# Mutations in a minibinder against a YmaF family protein

The target is a YmaF family protein from Paenibacillaceae.

Target sequence: MQHSHELSYVQWFPMPGHIHPYRTRTTFNDGHRHGMSGRTSPPSGRGPRHIHYYAGTTSFDDGHVHFYRGWTGPPIPLPGENHYHEFFGQTTFNDGHVHYYRGRTGENYRPGR

Starting binder sequence: DELERAFEELEEMLENADSNDQEAVIAKFDKLFDAFEAAGGKSRRAQRRMARMTEEFQDALVRMAEQMEEEEAANQ

Predicted structure:
């Protein structure tokens, strides 16, 4: 019983340099929304509890940008020993307002391969 | 000023960072972000600098990921 959990745990043991792409849109606030895209940091932590840092600048819309950063949640398994992460947060207060965002990353990949 | 120091500290750290520095680099960017948020009236100059620093930080994280993969490949 406990051994089957450990085997599942090993399936999620990612390569140390894997990262995730992400692309989402903010909430509609102050009459507009922004796009967000980028790539996460390499993993922090190990196995089924690893997470990734992300940070970026939103698309330029309605004459301004916002900035964002945060940590993803833990890995959510996909077939083939792959996974993704969910994330959510709030942008900086710029131009008199903030936006909120939520999303899921794409699958893990190893840059340069 | 606290924001100016935060910019300078991250810039200096990014000049020499490698894959072993990920935790420290993330912590330094997080401090910059907090300082940027705490600053009142964000000028257009400060916003442009923050955008450039954010891009440099993202590029550094990708380079660290590449270095980690290169090291792993060399060990196989």
């Amino acid at each position: 019983m406990q051994h089957s959990h450990e085997l599942s745990y090993v399936q999620w043991f990612p390569m140390p340099g894997h990262i995730h792409p992400y692309r989402t849109r903010t909430t509609f606030n102050d009459g507009h929304r922004h796009g967000m895209s980028g790539r996460t940091s390499p993993p922090s932590g190990r196995g089924p509890r690893h997470i990734h840092y992300y940070a970026g600048t939103t698309s330029f819309d309605d004459g301004h940008v916002h900035f964002y950063r945060g940590w993803t949640g833990p890995p959510i398994p996909l077939p083939g020993e792959n996974h993704y992460h969910e994330f959510f947060g709030q942008t900086t207060f710029n131009d008199g307002h903030v936006h909120y965002y939520r999303g899921r990353t794409g699958e893990n990949y190893r840059p340069g391969r | 000023d606290e924001l100016e120091r935060a910019f300078e500290e991250l810039e200096e750290m990014l000049e020499n960072a490698d894959s072993n520095d990920q935790e420290a680099v993330i912590a330094k960017f997080d401090k910059l972000f907090d300082a940027f948020e705490a600053a009142g009236g964000k000028s257009r100059r400060a916003q442009r600098r923050m955008a450039r620093m954010t891009e440099e930080f993202q590029d550094a994280l990708v380079r660290m990921a590449e270095q980690m993969e290169e090291e792993e490949a060399a060990n196989q």

All structures and binding outcomes described here come from computation, not from measurement.

## A73E

Judged against the working design, at first the starting binder, A73E is predicted to be tolerated. A73, on the binder's third helix, has no lasting contact with the target, whereas glutamate forms a salt bridge with target loop residue R113. Exposed ion pairs compete with water, which may explain the lack of gain. The mutation is not adopted.

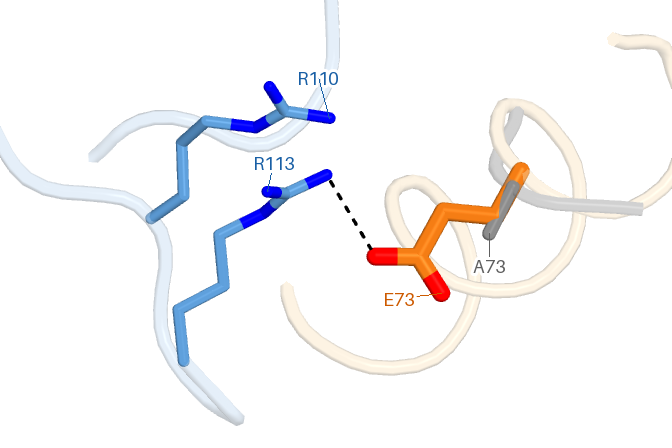
A73E with target R110 and R113, showing the old side chain in gray, the new one in orange and target residues in blue. In every panel, a dashed line is a polar contact in that particular model; the text goes by what most predictions agree on, which may be fewer bonds.

## F29E and F57L

This mutant ranks worse. Binder F29, on the second helix, and F57, on the third, both rest against target strand residues Y53 and A55. Glutamate at 29 retains only Y53, and leucine at 57 merely grazes the pair. Stripping aromatic cover from this largely nonpolar patch probably accounts for the loss, although the mutations cannot be judged separately. Both phenylalanines stay.

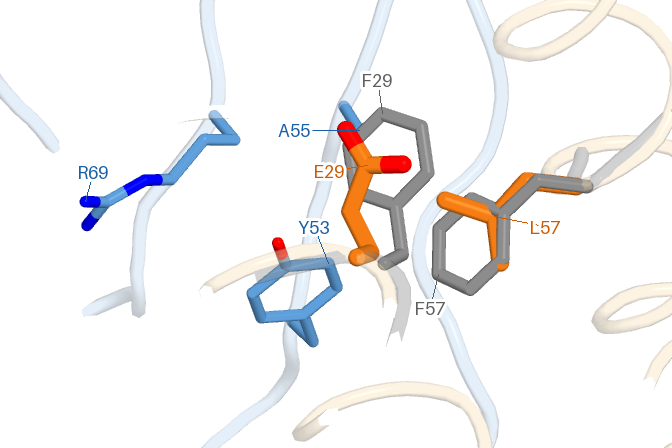
F29E and F57L with target Y53, A55 and R69.

## A51M and E69V

Together, these third-helix mutations are computed to be favorable. Binder A51 touches only target F67, while the longer methionine also reaches T57 and V65. At binder position 69, valine gives up glutamate's salt bridge to target R110 and its hydrogen bond to the G17 backbone, but still lies against both residues and adds R113. Broader nonpolar contact may outweigh the lost polar bonds. Both mutations enter the working design.

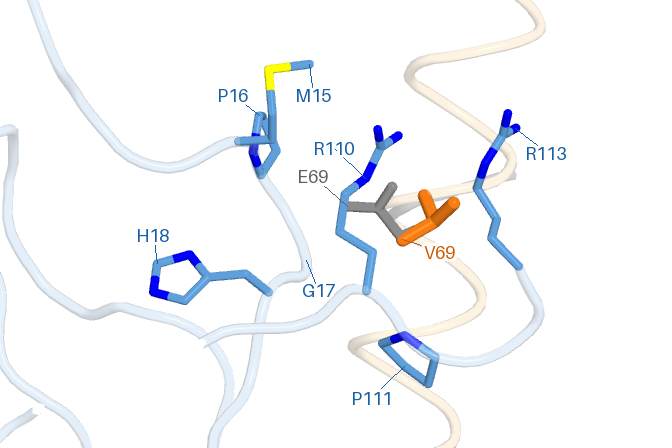
E69V with target G17, R110, R113 and neighboring residues.

## F29Y and F33W

Enlarging these second-helix aromatics is predicted to be damaging. Tyrosine at 29 keeps target Y53 and A55 and adds R69. Tryptophan at 33 meets the same target residues as phenylalanine: F67, Y68, R69 and T92. Binder E37 even gains a hydrogen bond to the backbone of target F93. The contacts do not explain the decline, and the pair is discarded.

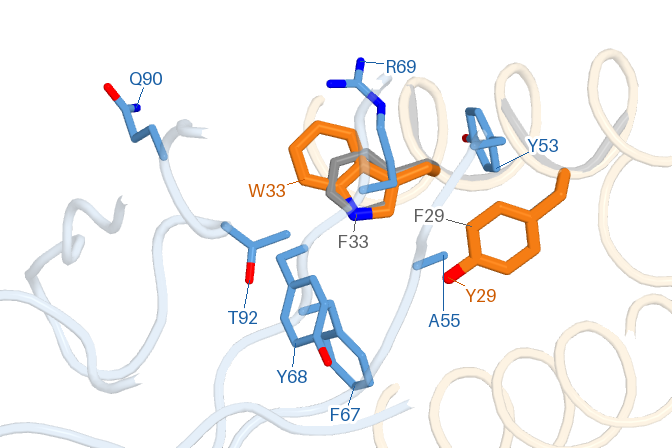
F33W and F29Y with target Y53, A55, F67, Y68, R69, Q90 and T92.

## Q47I and M51A

This mutant ranks level with the working design. On the third helix, Q47 only brushes target F67 and N94, whereas isoleucine settles against the F67 ring. Returning binder position 51 to alanine keeps F67 but surrenders target T57 and V65. A nonpolar gain may offset a loss, or both may matter little. Neither mutation is retained.

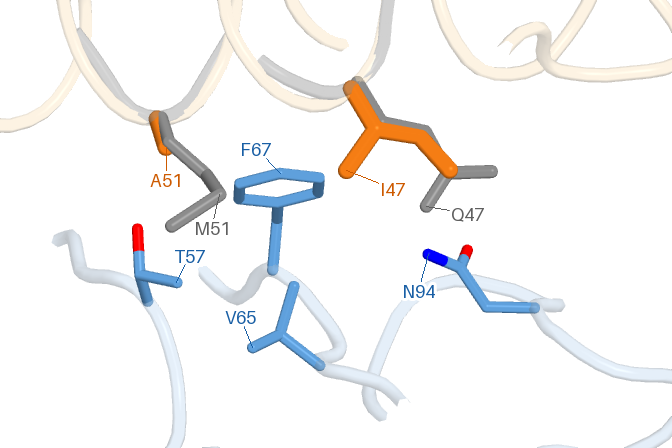
M51A and Q47I with target T57, V65, F67 and N94.

## Q58E

Q58E is predicted to be advantageous. This third-helix glutamine touches target A55 and hydrogen-bonds to its backbone. Glutamate turns instead to target strand residues G38 and R39, forming a hydrogen bond to the R39 backbone and a salt bridge to its side chain. Binder D59 also pairs with R39, and binder T54 gains a hydrogen bond to target T57, though M51 loses touch with that threonine. Charge pairing supported by a backbone bond is the likely benefit. E58 joins the working design.

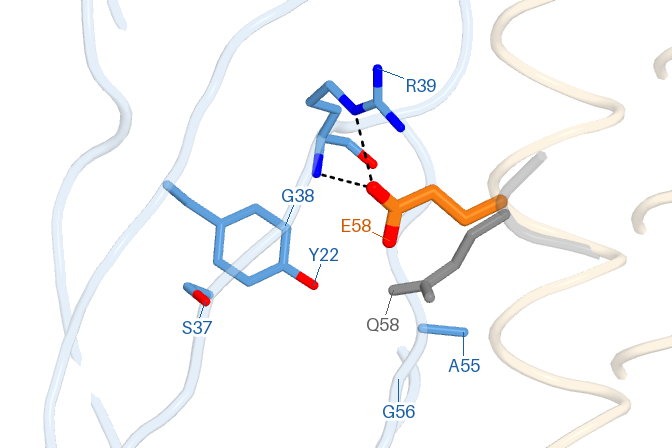
Q58E with target G38, R39, A55 and nearby residues.

## A65L

Leucine at this third-helix position is computed to be unfavorable. Binder A65 sits against target loop residues G17 and P111, and leucine extends to H18 and I19 as well. Elsewhere some contacts form, but binder T54 loses its bond to target T57, E58 leaves target G38, and M51 leaves target V65. The larger side chain may shift the helix on the target's surface. Alanine stays.

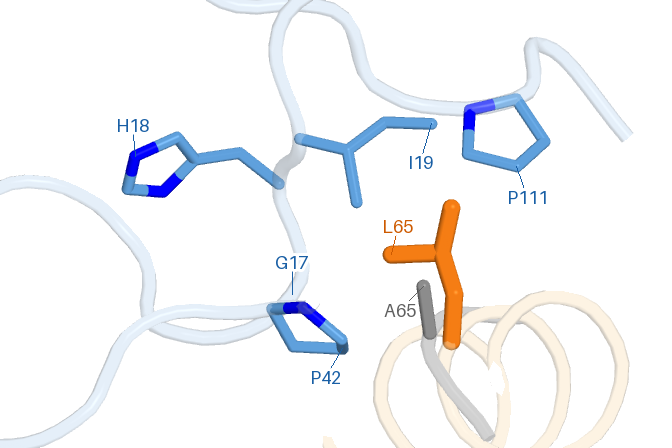
A65L with target G17, H18, I19, P42 and P111.

## F33D and M51L

The double mutant ranks far worse. Aspartate at binder position 33 makes a salt bridge with target R69 but abandons F67, Y68 and T92. Leucine at 51 keeps target F67 and trades V65 for T57, while binder E58 fits less closely against target G38 and R39. An ion pair is probably a poor substitute for a broad aromatic contact, though leucine may share the blame. Both mutations are dropped.

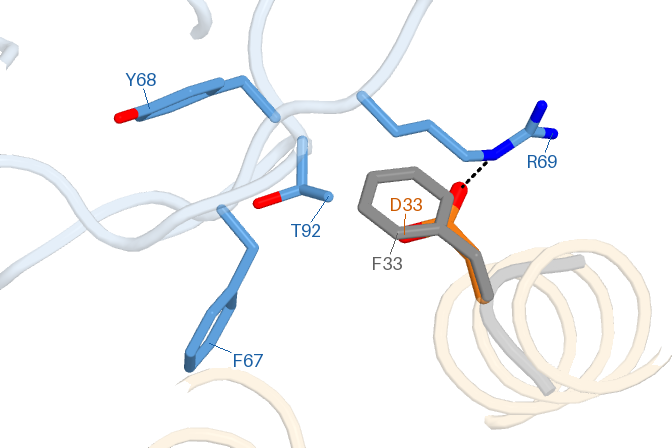
F33D with target F67, Y68, R69 and T92.

## F33H and A65Y

This combination is predicted to be damaging. The smaller, more polar histidine at binder position 33 holds target F67, Y68 and R69 but loses T92. Tyrosine at 65 adds target H18, I19 and R110 and hydrogen-bonds to the P111 backbone. As with leucine there, however, binder T54 loses its bond to target T57 and E58 leaves target G38, suggesting a similar displacement. The working design is unchanged.

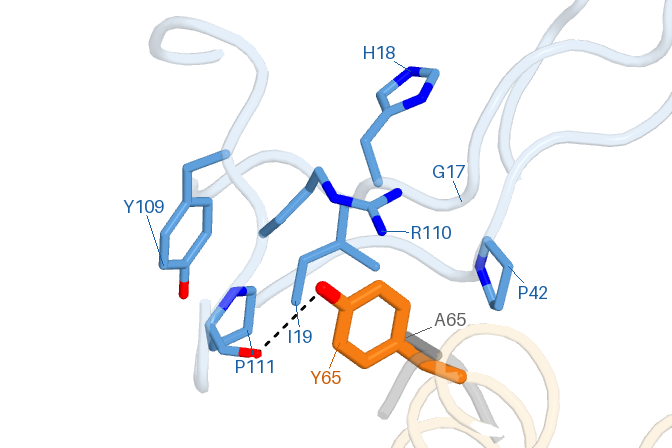
A65Y with target G17, H18, I19, R110, P111 and neighboring residues.

## M51F and E72I

These third-helix mutations rank worse than the working design. Phenylalanine at 51 touches target T57 and F67, where methionine touches V65 and F67, and the neighboring contacts of binder T54 and E58 diminish. Isoleucine at 72 stays against target P16 but cannot keep glutamate's salt bridge with R110. Either the rigid ring or the missing charge could be responsible, and neither mutation is kept.

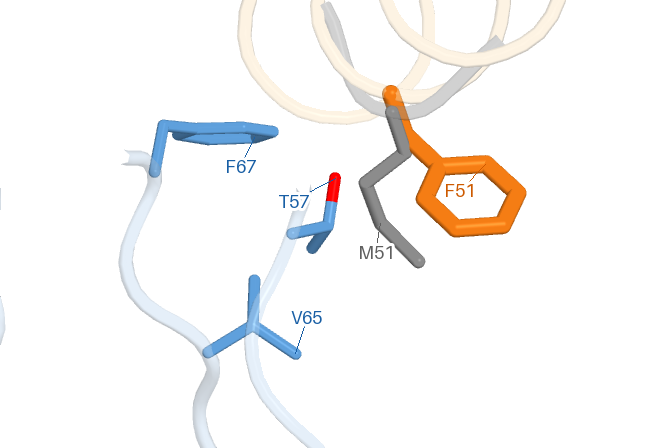
M51F with target T57, V65 and F67.

## D34E and A65S

The pair is predicted to be tolerated. Glutamate at second-helix position 34 preserves aspartate's salt bridge with target R69. Serine at 65 remains against target G17 and P111 and adds a hydrogen bond to the G17 backbone, while binder V69 loses contact with G17. Conserved charge and small size plausibly explain the even result. The mutations are not carried forward.

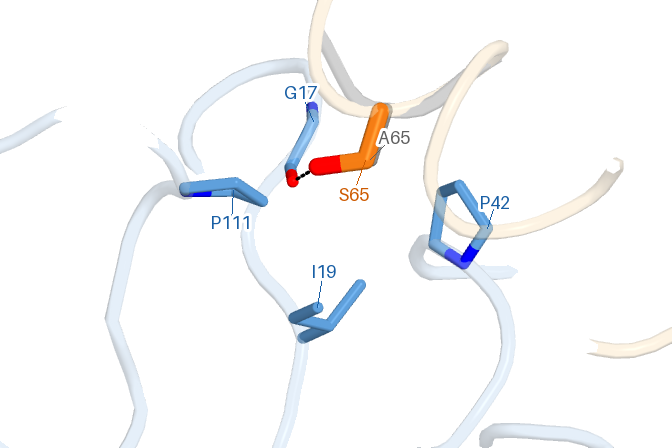
A65S with target G17, I19, P42 and P111.

## E37L and A65Y

This mutant is computed to be strongly unfavorable. Leucine at second-helix position 37 touches target T92, as glutamate does. Tyrosine at 65 spreads over target G17, H18 and I19 but loses P111. Binder T54 again loses its bond to target T57, and E58 loses both target G38 and the R39 backbone bond. The pattern fits crowding at 65, although E37L is never tested alone. Both are set aside.

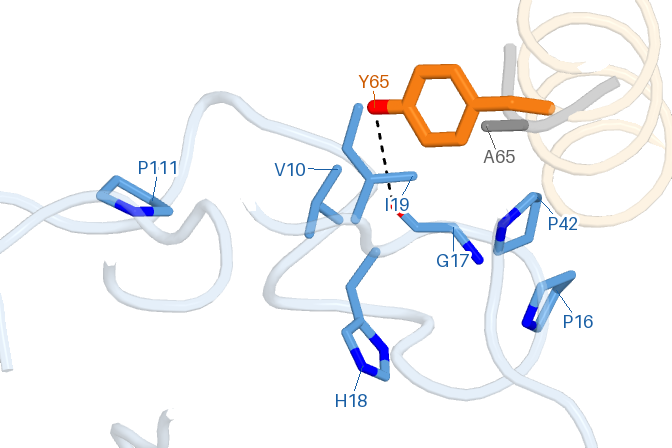
A65Y with target G17, H18, I19, P111 and surrounding residues.

## D30Y and M50L

With these mutations the binder ranks far worse. On the second helix, D30 hydrogen-bonds to target Y53 and forms a salt bridge with R69. Tyrosine replaces these bonds with contact across Y53, R69, G70 and W71 and a hydrogen bond to the G70 backbone. Meanwhile binder I26 loses target W71, and binder F29 loses Y53. Leucine at third-helix position 50 keeps methionine's contact with target F67, so the tyrosine is the likelier cause, though unproven. D30 and M50 remain.

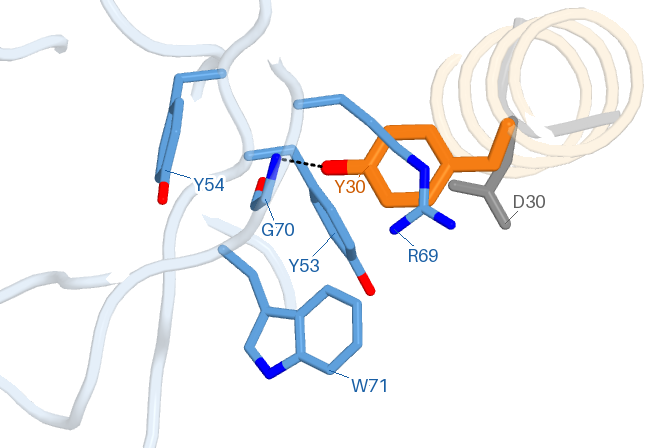
D30Y with target Y53, Y54, R69, G70 and W71.

## E66Q

Removing this third-helix charge is computed to be neutral. Both side chains lie against target P111, and glutamine adds a hydrogen bond to the backbone of target G112. Glutamate has no salt bridge to lose here, and the new bond may simply replace one to water. The working design keeps E66.

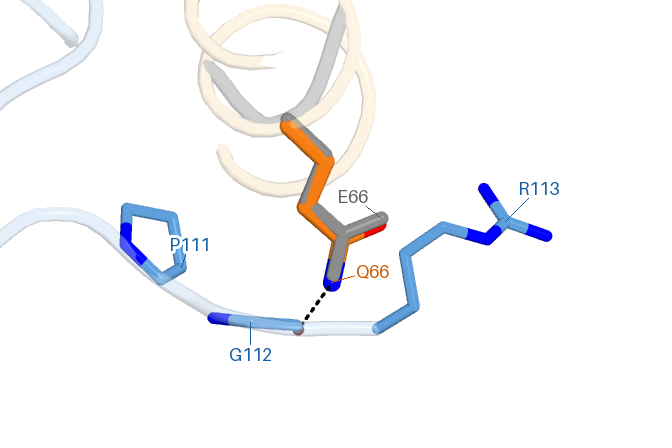
E66Q with target P111, G112 and R113.

## Q47I and A73E

This mutant ranks better. Isoleucine at binder position 47 exchanges glutamine's hydrogen bond to target N94 for nonpolar contact with F67. Glutamate at 73, where alanine makes no steady contact, lies along target R113 and forms salt bridges with it and R110. Each mutation appeared earlier without a gain, but the context now differs. M51 accompanies I47, and the replacement of binder E69 may leave R110 more available to E73. Both are adopted.

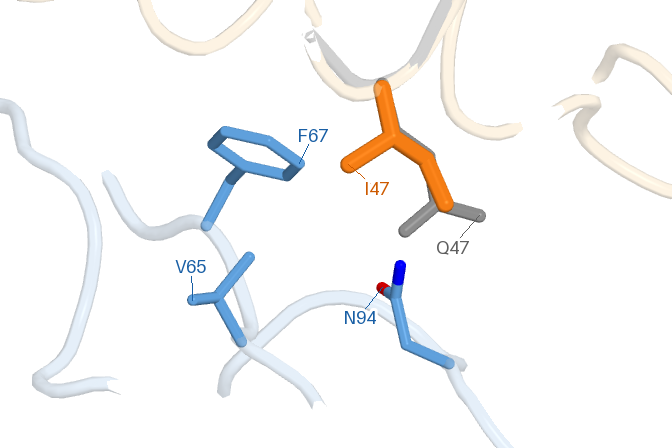
Q47I with target V65, F67 and N94.

## M50Q and A65S

These mutations are predicted to be tolerated. Glutamine at binder position 50 touches target F67 as methionine does, perhaps through its methylene groups. Serine at 65 again hydrogen-bonds to the backbone of target G17 and stays against P111, while binder V69 loses G17 and V62 gains P111. Side chains of similar size seem to preserve the fit. The working design stays as it is.

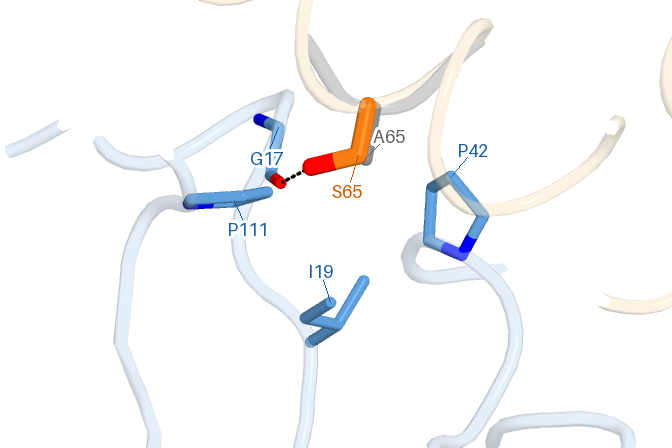
A65S with target G17, I19, P42 and P111.

## D30N and V62A

The pair is computed to be unfavorable. Asparagine at binder position 30 hydrogen-bonds to target Y53 and R69 but lacks the charge for a salt bridge. Alanine at third-helix position 62 loses valine's contacts with target I19 and R39, and binder E58 loses its hydrogen bond and salt bridge to R39. Weaker pairing at either arginine could explain the result. Neither mutation is kept.

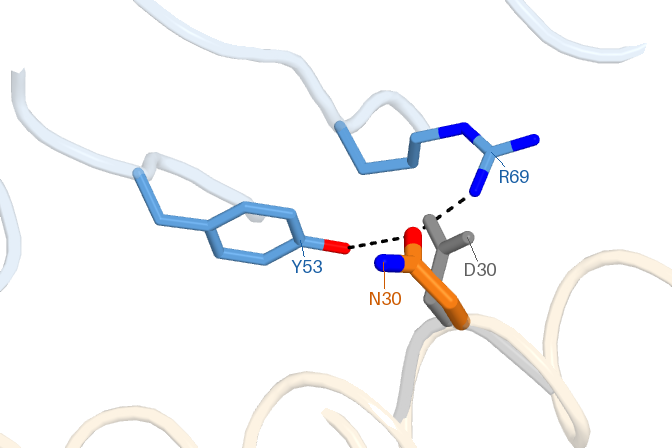
D30N with target Y53 and R69.

## The resulting design and what the target asks of a binder

The best design carries Q47I, A51M, Q58E, E69V and A73E. It ranks far better than the starting binder, and its interface is predicted with confidence.

Final binder sequence: DELERAFEELEEMLENADSNDQEAVIAKFDKLFDAFEAAGGKSRRAIRRMMRMTEEFEDALVRMAEQMVEEEEANQ

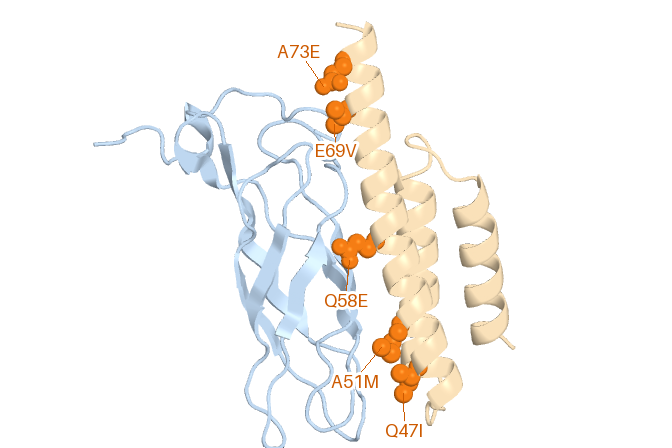
The final complex, with the target in pale blue, the binder in pale orange and side chains that differ from the start as orange spheres.

The predictions favor nonpolar cover on the target's strands. Binder F29 and F57 lie over target Y53 and A55, while binder F33, I47, M50 and M51 gather around target F67. Every mutant that replaces phenylalanine at 29, 33 or 57 ranks lower, though each also carries a second mutation.

Around this patch, the predictions favor acidic side chains facing the target's arginines: binder D30 and D34 at R69, E58 and D59 at R39, and E72 and E73 at the loop bearing R110 and R113. Only E58 shows a benefit on its own. Salt bridges are not all needed, since the binder improves when V69 arrives together with M51. Binder V62, against target I19 and R39, may help support E58.

At binder position 65, facing target G17 and P111, the predictions favor a small residue, alanine or serine. They argue against bulk there, against losing the charge at 30, and against trading aromatic contact for an ion pair. Extra contacts at a mutated position are a poor guide when the rest of the interface loosens to make room.